The target is a toxin of the RelE/ParE family, from a type II toxin-antitoxin system of Cetobacterium. The sequence used here may be a single domain of the protein.

Target sequence: MKKELEFAYSKKSDKFFTKNENIREIFVENIISIERGNCNIDVKLLKGYKDLFRMRIRDYRIIYKVVDGELIIIEVLLAGNRGDIYKKI

The starting binder is a 94-residue minibinder: GFYYLEFGDMLIDPIQFEDTKGIKMTEIEFENAKTEKDIEKAVEVIKEAYEKAKIVDVDIKDEKIRKEVAKRLKELGYPAEIIDGDIVLINENQ

In silico complex, binder last:
Amino acid sequence: MKKELEFAYSKKSDKFFTKNENIREIFVENIISIERGNCNIDVKLLKGYKDLFRMRIRDYRIIYKVVDGELIIIEVLLAGNRGDIYKKI
Amino acid sequence: GFYYLEFGDMLIDPIQFEDTKGIKMTEIEFENAKTEKDIEKAVEVIKEAYEKAKIVDVDIKDEKIRKEVAKRLKELGYPAEIIDGDIVLINENQ
């Protein structure tokens, strides 16, 4: 039997997704696709910390954790885009 | 936070965040790092991140550049290790 999948959003990530609902839908679809075995999603395990991932969707970044128990919980810690702040250094 | 820096043709894309336990982390991608100046700048940026975060995870696609950056960090006394293609630094004082 397949485990249920749930999403939990930090205050910061919820605020971002409220203003960027289309990106949240893509993020959710990508998570479901990864659970089905799709390897085409730009996701990376961050080293030095267990079960922490960074997904890229164009200029957007989502940091999330996977908690695998009786159900799979996707804990979104942060979401945002590369930003408008551009500096030459 | 999220911001984007340019140094010549090298692009620097840091993400600074805390986990649910308050552990500070920085993930940094360096794109198009090629020159000696790029390596020196990358080392500088990583050192600064190390002073502000418990864990710094560095993504440099070019293997030769990645190894050289890690080597220089080690020579300067930073605990840089390459783990599965990333440079990882853990600051026990954070």

The site takes in several of the target's strands and the loops beside them. It includes the basic residues Lys44, Lys47, Arg54, Arg56, Arg61 and Arg82, the nonpolar Leu46, Leu52 and Ile63, and the C-terminal stretch from Ile85 to Ile89. All structures and binding effects here are computed, and none has been measured. Each design is made from the current lead and compared with it, beginning with the starting binder.

## Design 1: Met25Phe

In which direction does Met25Phe push predicted binding? Sharply downward.

Met25, on the binder's third strand, rests against the target's Tyr49 and Leu52. With phenylalanine there, the complex cannot be modelled with confidence, so the new contacts are unknown. Both side chains are hydrophobic, which suggests a problem of shape: methionine can bend to fit between its neighbours, while a rigid ring cannot. The starting binder remains the current lead.

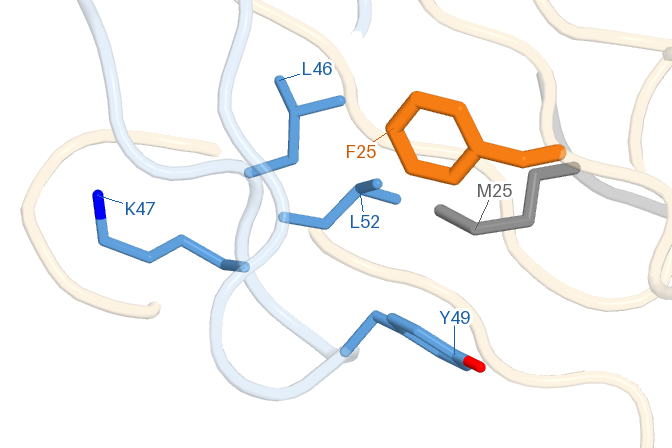
Met25Phe overlaid on the earlier pose, with the old side chain in gray, the new one in orange, and the target's Leu46, Lys47, Tyr49 and Leu52 in blue. Each close-up shows one of several predicted models, with close polar atoms joined by dashes; the discussion ignores those that don't recur across predictions.

## Design 2: Glu29Ala

Is the Glu29Ala variant worth pursuing for binding? No, it is predicted to bind far worse.

Glu29, also on the third strand, forms a salt bridge with the target's Arg56. Alanine has neither the charge nor the reach to keep it, and the variant finds no reliable pose. An acidic partner for this arginine appears to matter, and the swap is dropped.

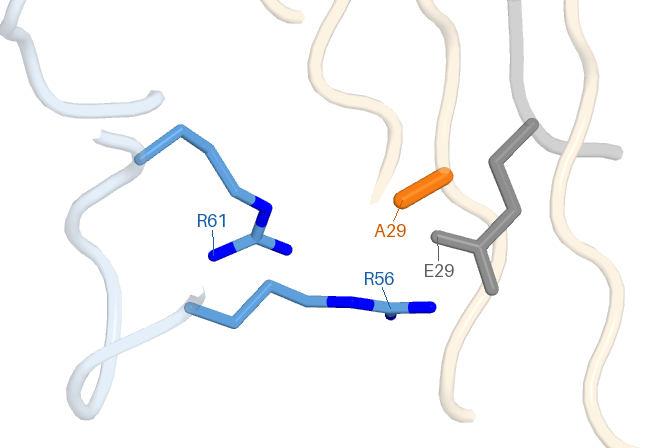
Glu29Ala beside the target's Arg56 and Arg61.

## Design 3: Ile55Gly

Does the Ile55Gly variant hold on to the target more tightly? Seemingly not; its modelled grip loosens.

Ile55, on the binder's fourth strand, lies against Gly48 and Tyr49 in a target loop. The variant's placement is uncertain, but glycine has no side chain to cover that surface. It also makes the backbone more flexible and may unsettle the strand. Ile55 stays.

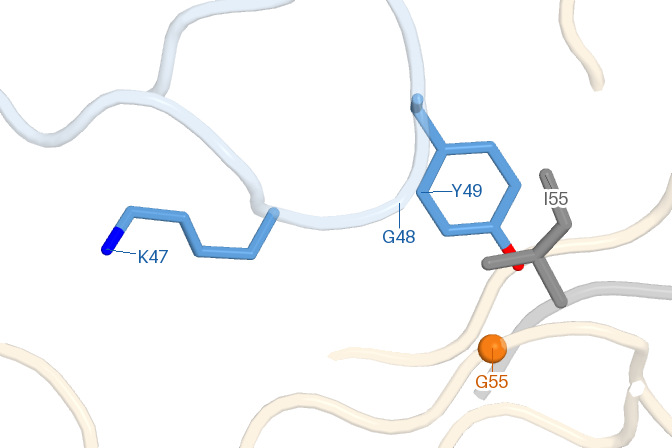
Ile55Gly with the target's Lys47, Gly48 and Tyr49.

## Design 4: Asp84Trp

Is Asp84Trp likely to hurt the interaction with the target? Yes, it is predicted to hurt it badly.

The binder's Asp84 sits in a loop and touches the target's Lys47. Tryptophan replaces a small negative group beside that lysine with a bulky neutral ring, and no trustworthy complex emerges. Lost charge attraction, crowding or a distorted loop could each be responsible. The current lead is unchanged.

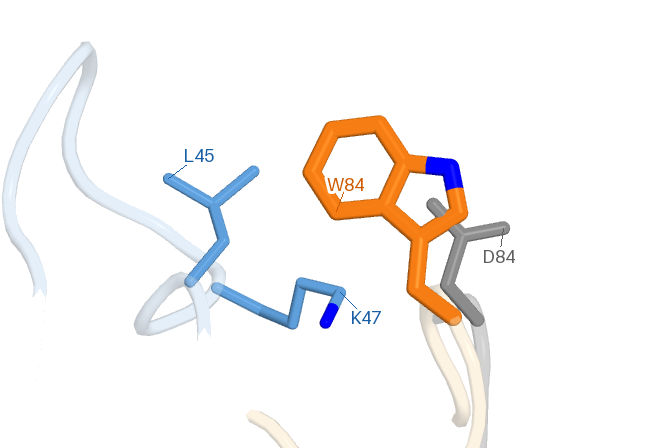
Asp84Trp superimposed on the earlier pose, near the target's Leu45 and Lys47.

## Design 5: Phe2Leu

Does Phe2Leu improve binding to the target? No, it makes predicted binding worse.

Phe2, on the binder's first strand, nestles against the target's Arg61 and the run from Leu78 to Asn81. Leucine is still hydrophobic, but it is smaller and lacks a flat face to lay against an arginine or a stretch of backbone. That may explain the loss, although the variant's pose is too uncertain to show it. Phe2 is kept.

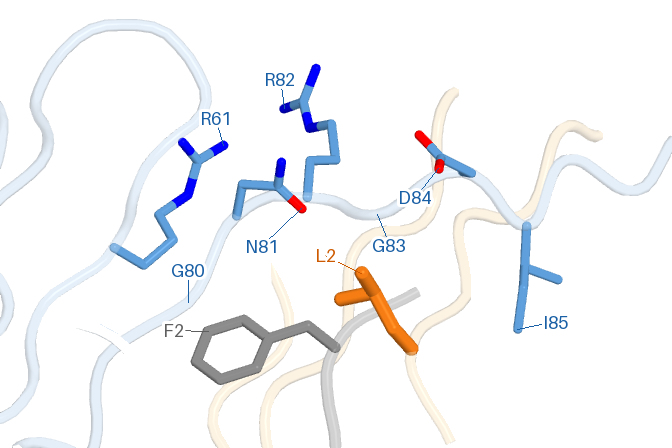
Phe2Leu laid onto the earlier pose, with the target's Arg61 and Gly80 through Ile85.

## Design 6: Phe7Asn and Glu31Lys

Do Phe7Asn and Glu31Lys together cost us anything in binding? Yes, a great deal of predicted binding is lost.

On the binder's first strand, Phe7 touches the target's Ile89. On its third, Glu31 forms a salt bridge with the target's Arg82. Asparagine takes away a hydrophobic surface, and lysine sets a positive charge where it could repel the arginine. The model gives no dependable pose, and with the swaps made together, neither can be singled out. Both are discarded.

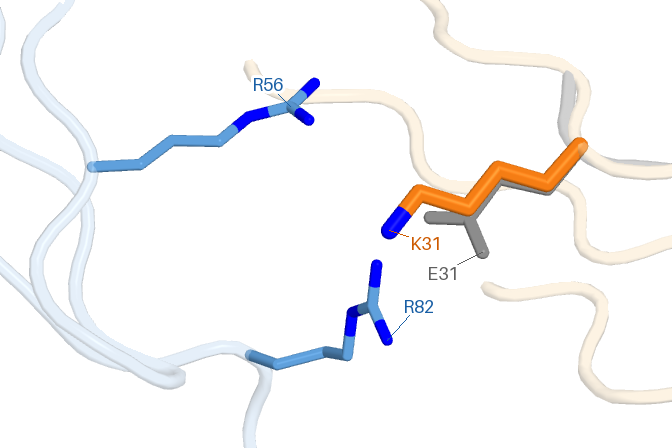
Glu31Lys overlaid on the earlier pose, near the target's Arg56 and Arg82.

## Design 7: Glu27Arg

Which way does Glu27Arg move computed binding? Steeply downward.

Glu27, on the binder's third strand, forms salt bridges with the target's Lys44 and Arg54 and touches Leu46. The arginine variant cannot be placed reliably. Repulsion is the likely cause, since a positive side chain would now face positive neighbours. This design alone cannot tell us whether the acid is needed or a positive charge is simply unwelcome. The starting binder stays in front.

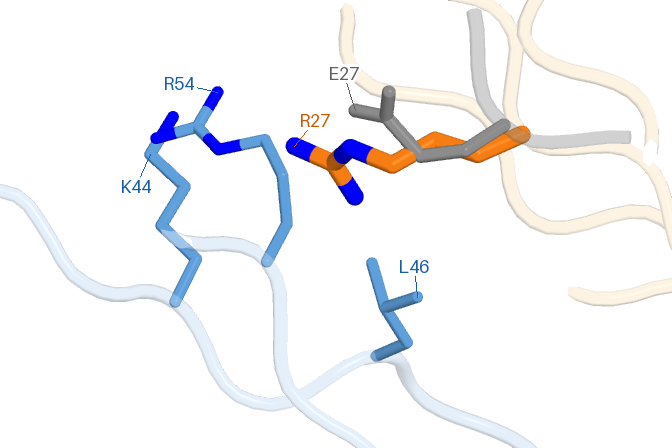
Glu27Arg with the target's Lys44, Leu46 and Arg54.

## Design 8: Ile15Leu

Is Ile15Leu worth pursuing for binding? No, the variant is expected to bind worse.

Ile15, on the binder's second strand, meets the target's Arg61 and Ile63. Leucine has the same atoms but branches one carbon farther from the backbone, and the resulting complex is poorly defined. Isoleucine's branching at the beta carbon may suit both the strand and the shape of this spot. The swap is not kept.

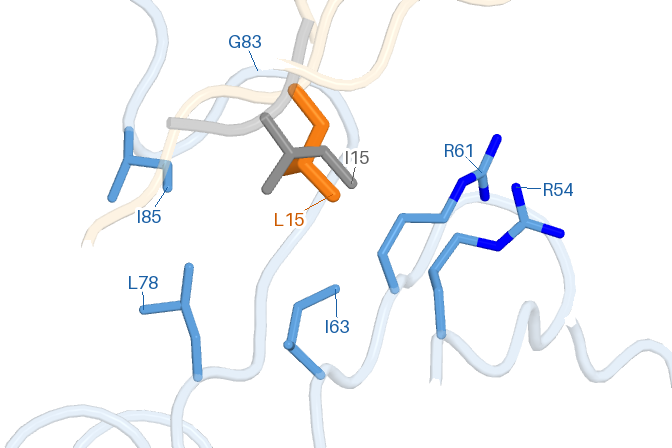
Ile15Leu among target residues including Arg54, Arg61, Ile63 and Leu78.

## Design 9: Glu6Val

Does the Glu6Val variant hold the target more tightly? Seemingly yes, according to the prediction.

Glu6, on the binder's first strand, touches and hydrogen-bonds to the target's Tyr86, while its backbone pairs with those of Lys87 and Ile89. Valine gives up the hydrogen bond to Tyr86 but still lies against that residue, adds contact with Lys88 and preserves the backbone pairing. Valine strongly favors strand conformations, so it plausibly steadies the segment that pairs with the target. This design becomes the current lead.

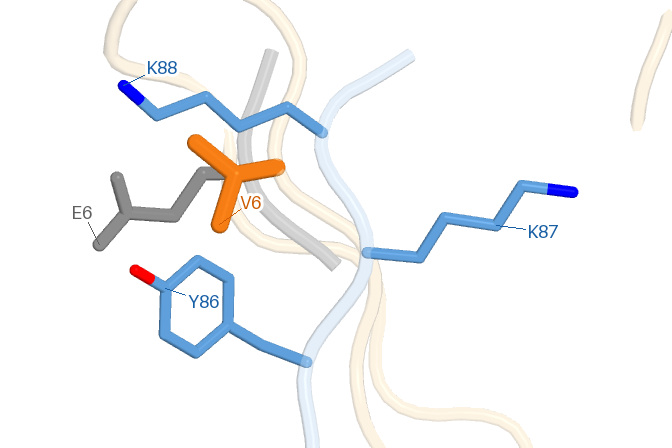
Glu6Val alongside the target's Tyr86, Lys87 and Lys88.

## Design 10: Phe17Gln

Is Phe17Gln likely to harm the interaction? Yes, the model points to severe harm.

In the current lead, Phe17 reaches from the second strand into a hydrophobic patch formed by the target's Leu46, Leu52, Ile63 and Leu77. No convincing pose is found with glutamine. Its polar amide would cover less of the patch and find no hydrogen-bond partners among those side chains, so the ring looks like a central anchor. Phe17 stays.

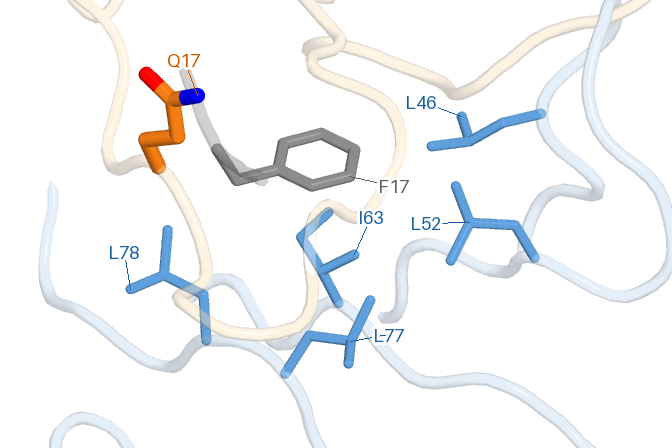
Phe17Gln superimposed on the earlier pose, facing the target's Leu46, Leu52, Ile63, Leu77 and Leu78.

## Design 11: Val6Gly

Does Val6Gly improve binding to the target? No, it makes computed binding much worse.

The binder's Val6 contacts the target's Tyr86 and Lys88 and pairs through its backbone with Lys87 and Ile89. Glycine could in principle make the same backbone bonds, yet the complex no longer settles into a clear arrangement. As with the gain from glutamate to valine, this suggests that the position benefits from a side chain that holds the strand extended and covers Tyr86. Val6 is retained.

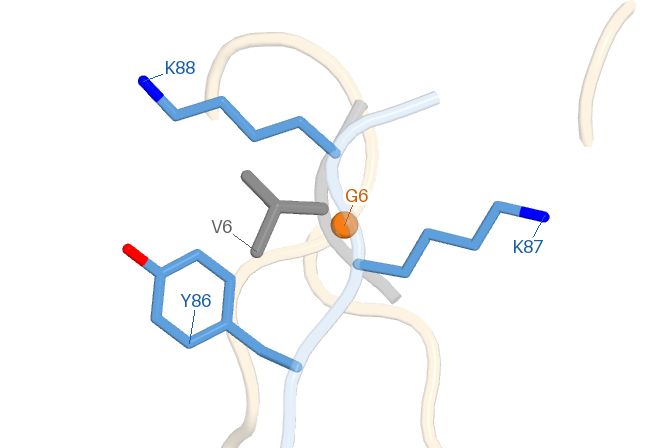
Val6Gly laid onto the earlier pose, beside the target's Tyr86, Lys87 and Lys88.

## Design 12: Glu27Tyr

Does Glu27Tyr cost us anything in binding? No, it gains predicted binding.

In the current lead, the binder's Glu27 touches the target's Leu46 and forms a salt bridge with Arg54. Tyrosine loses that bridge and lies against Lys44 and Leu46. Elsewhere, the binder's Glu31 loses its bridge to the target's Arg82, and its Asp57 no longer touches Leu46.

The acid at position 27 is therefore dispensable. A broad ring covering the leucine and the lysine's hydrocarbon stem seems to be worth more, and it avoids the repulsion that arginine probably brings. This design, carrying Val6 and Tyr27, becomes the current lead.

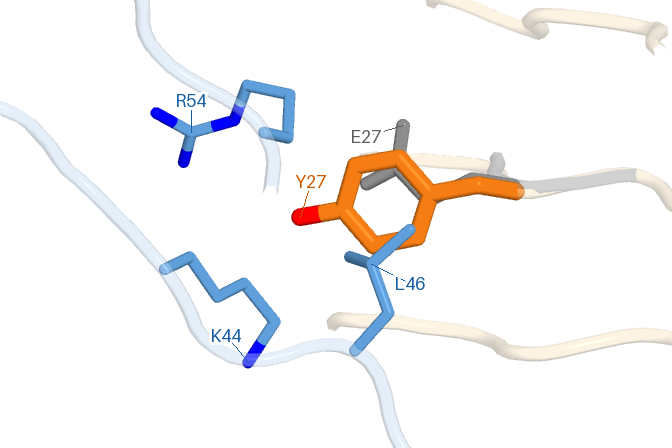
Glu27Tyr with the target's Lys44, Leu46 and Arg54.

## Design 13: Asp59Glu

In which direction does Asp59Glu push modelled binding? Downward, and by a wide margin.

Asp59, on the binder's fourth strand, sits against the target's Lys44 in a salt bridge. The longer glutamate bridges to Lys44, Arg54 and Arg56, and the surroundings shift. The binder's Tyr27 leaves Lys44 to touch and hydrogen-bond to Arg54, and its Phe2 gains a backbone bond with the target's Gly83. Meanwhile its Ile15 loses the target's Ile63, and its Asp13 loses the bridge to Arg61.

The disturbed packing may outweigh the new salt bridges, but the contacts do not clearly explain so large a fall. Asp59 stays.

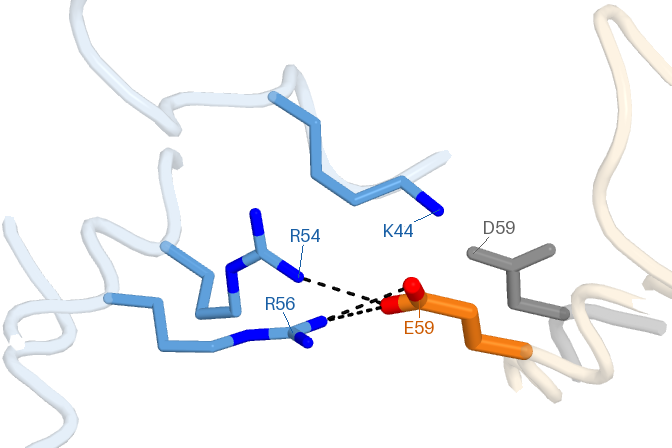
Asp59Glu near the target's Lys44, Arg54 and Arg56.

## Design 14: Leu11Lys and Pro14Ile

Is the variant with Leu11Lys and Pro14Ile worth pursuing? Yes, it is predicted to bind better.

Both positions lie on the binder's second strand, and neither makes lasting contact with the target before or after. Elsewhere, the binder's Phe2 gains a backbone hydrogen bond with the target's Ile85, its Tyr4 loses side-chain contact with Ile85, and its Asp13 loses the bridge to Arg61.

The benefit is presumably indirect. Replacing proline may make the strand more regular, and lysine may suit an exposed position better than leucine. Neither swap is tested alone, so the credit belongs to the pair, and both enter the current lead.

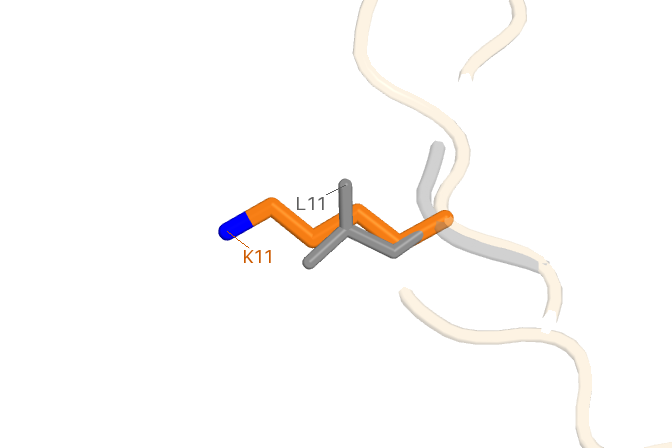
Leu11Lys, with no target residue near enough to be drawn.

## Design 15: Val6Phe and Ile15Tyr

With Val6Phe and Ile15Tyr, does the binder hold on more tightly? Seemingly not; its predicted grip loosens.

Like Val6, the binder's Phe6 touches the target's Tyr86, but its backbone bonds to Lys87 and Ile89 are gone. Tyr15 keeps isoleucine's contacts with Arg61 and Ile63, adds Arg54 and Leu78, and hydrogen-bonds to Arg61. The binder's Phe2 loses its contact with the target's Ala79 and its backbone bond to Ile85. The binder's Glu31 regains its bridge to the target's Arg82, but Lys11 also comes close to that like-charged arginine.

Weaker pairing along the first strand may outweigh what the tyrosine adds, though the effects of the two swaps cannot be separated. Neither is carried forward.

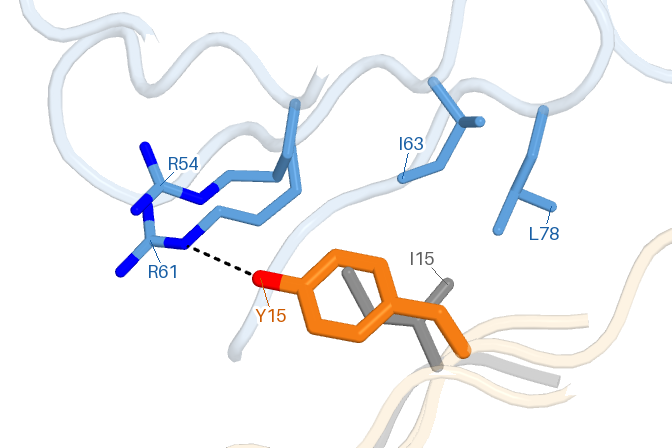
Ile15Tyr with the target's Arg54, Arg61, Ile63 and Leu78.

## Design 16: Tyr27Met

Would you expect Tyr27Met to hurt the interaction? Yes, the prediction is that it does.

The binder's Met27 keeps tyrosine's contacts with the target's Lys44 and Leu46 and also reaches Arg54. Around it, the binder gains salt bridges from Asp13 to Arg61 and from Glu31 to Arg56, and Ile15 picks up Arg54. However, its Phe17 loses the target's Leu78 and its Ile55 loses Gly48.

Hydrophobic character alone does not seem to match tyrosine here. A flat, rigid ring may seat the neighbouring residues better than a flexible chain does. Tyr27 remains.

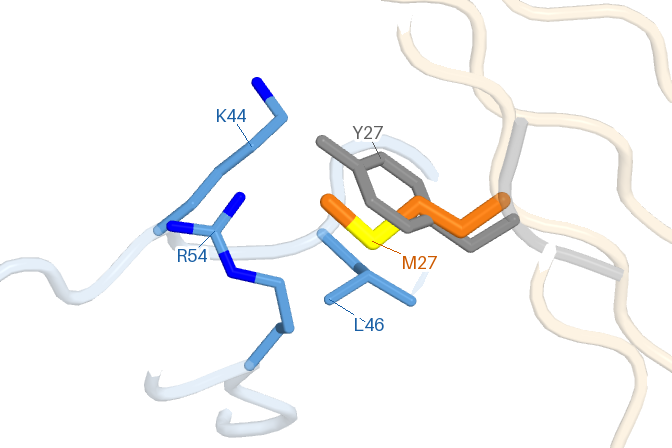
Tyr27Met beside the target's Lys44, Leu46 and Arg54.

## Design 17: Phe2Gln

Does Phe2Gln improve binding to the target? No, modelled binding gets worse.

In the current lead, the binder's Phe2 lies against the target's Arg61 and Leu78 through Arg82, and its backbone bonds to Ile85. Glutamine retains only the contacts with Arg61 and Arg82. Elsewhere, the binder's Asp13 and Glu31 gain bridges to the target's Arg61 and Arg56, while its Asp84 loses the bridge to Lys47. Since leucine also falls short here, the broad aromatic face is probably what this spot needs. The swap is dropped.

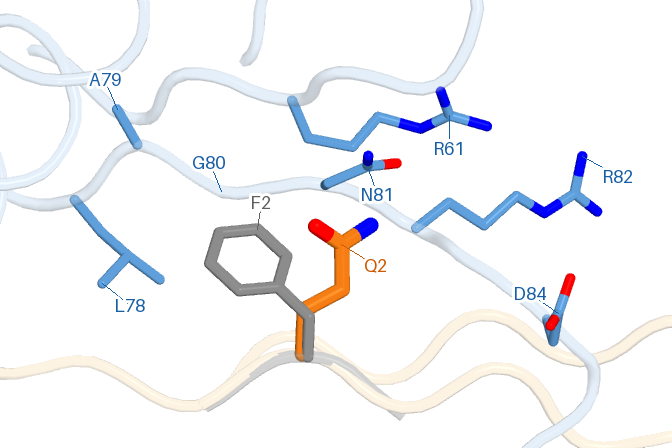
Phe2Gln with target residues including Arg61 and Leu78 through Arg82.

## The resulting binder

The best design overall is design 14, which carries Glu6Val, Leu11Lys, Pro14Ile and Glu27Tyr. It is predicted to bind far better than the starting binder, and its interface is modelled with confidence.

Final sequence: GFYYLVFGDMKIDIIQFEDTKGIKMTYIEFENAKTEKDIEKAVEVIKEAYEKAKIVDVDIKDEKIRKEVAKRLKELGYPAEIIDGDIVLINENQ

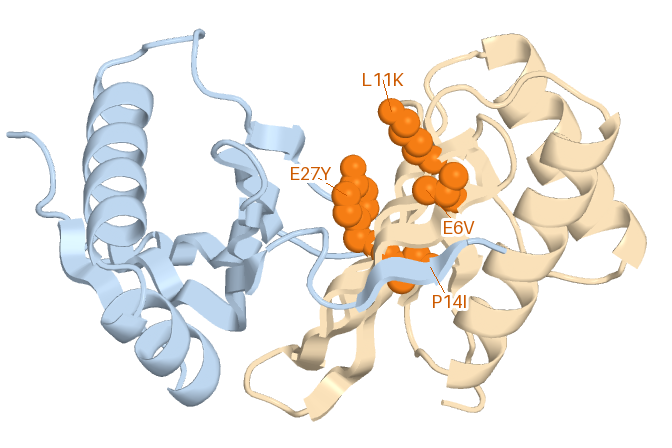
The whole final complex, with the target in pale blue, the binder in pale orange and the side chains that differ from the start as orange spheres.

## What this target wants from a binder

The predictions favor a first strand that pairs backbone to backbone with the target's Ile85, Lys87 and Ile89. Valine at binder position 6 suits that pairing better than glutamate or glycine. They also favor Lys11 and Ile14 as a pair, although neither holds the target directly.

For packing, the predictions favor aromatic rings at three binder positions: Phe2 against the target's Arg61 and Leu78 to Arg82, Phe17 in the patch around Leu46, Leu52 and Ile63, and Tyr27 across Lys44 and Leu46. Aliphatic side chains complete the fit, with flexible Met25 at the target's Tyr49 and Leu52, and branched Ile15 and Ile55 at Ile63 and the Gly48–Tyr49 loop, respectively.

Facing the target's basic residues, they favor well-placed acids: the binder's Glu29 toward Arg54 and Arg56, a short Asp59 at Lys44, and Asp84 at Lys47.

The changes to avoid are a positive charge at binder position 27, glycine in the contacting strands, polar replacements for Phe2 or Phe17, and bulky rings at 25 or 84. Extra salt bridges are a poor guide on their own, since several designs that gain them while losing packing or backbone pairing are predicted to bind worse.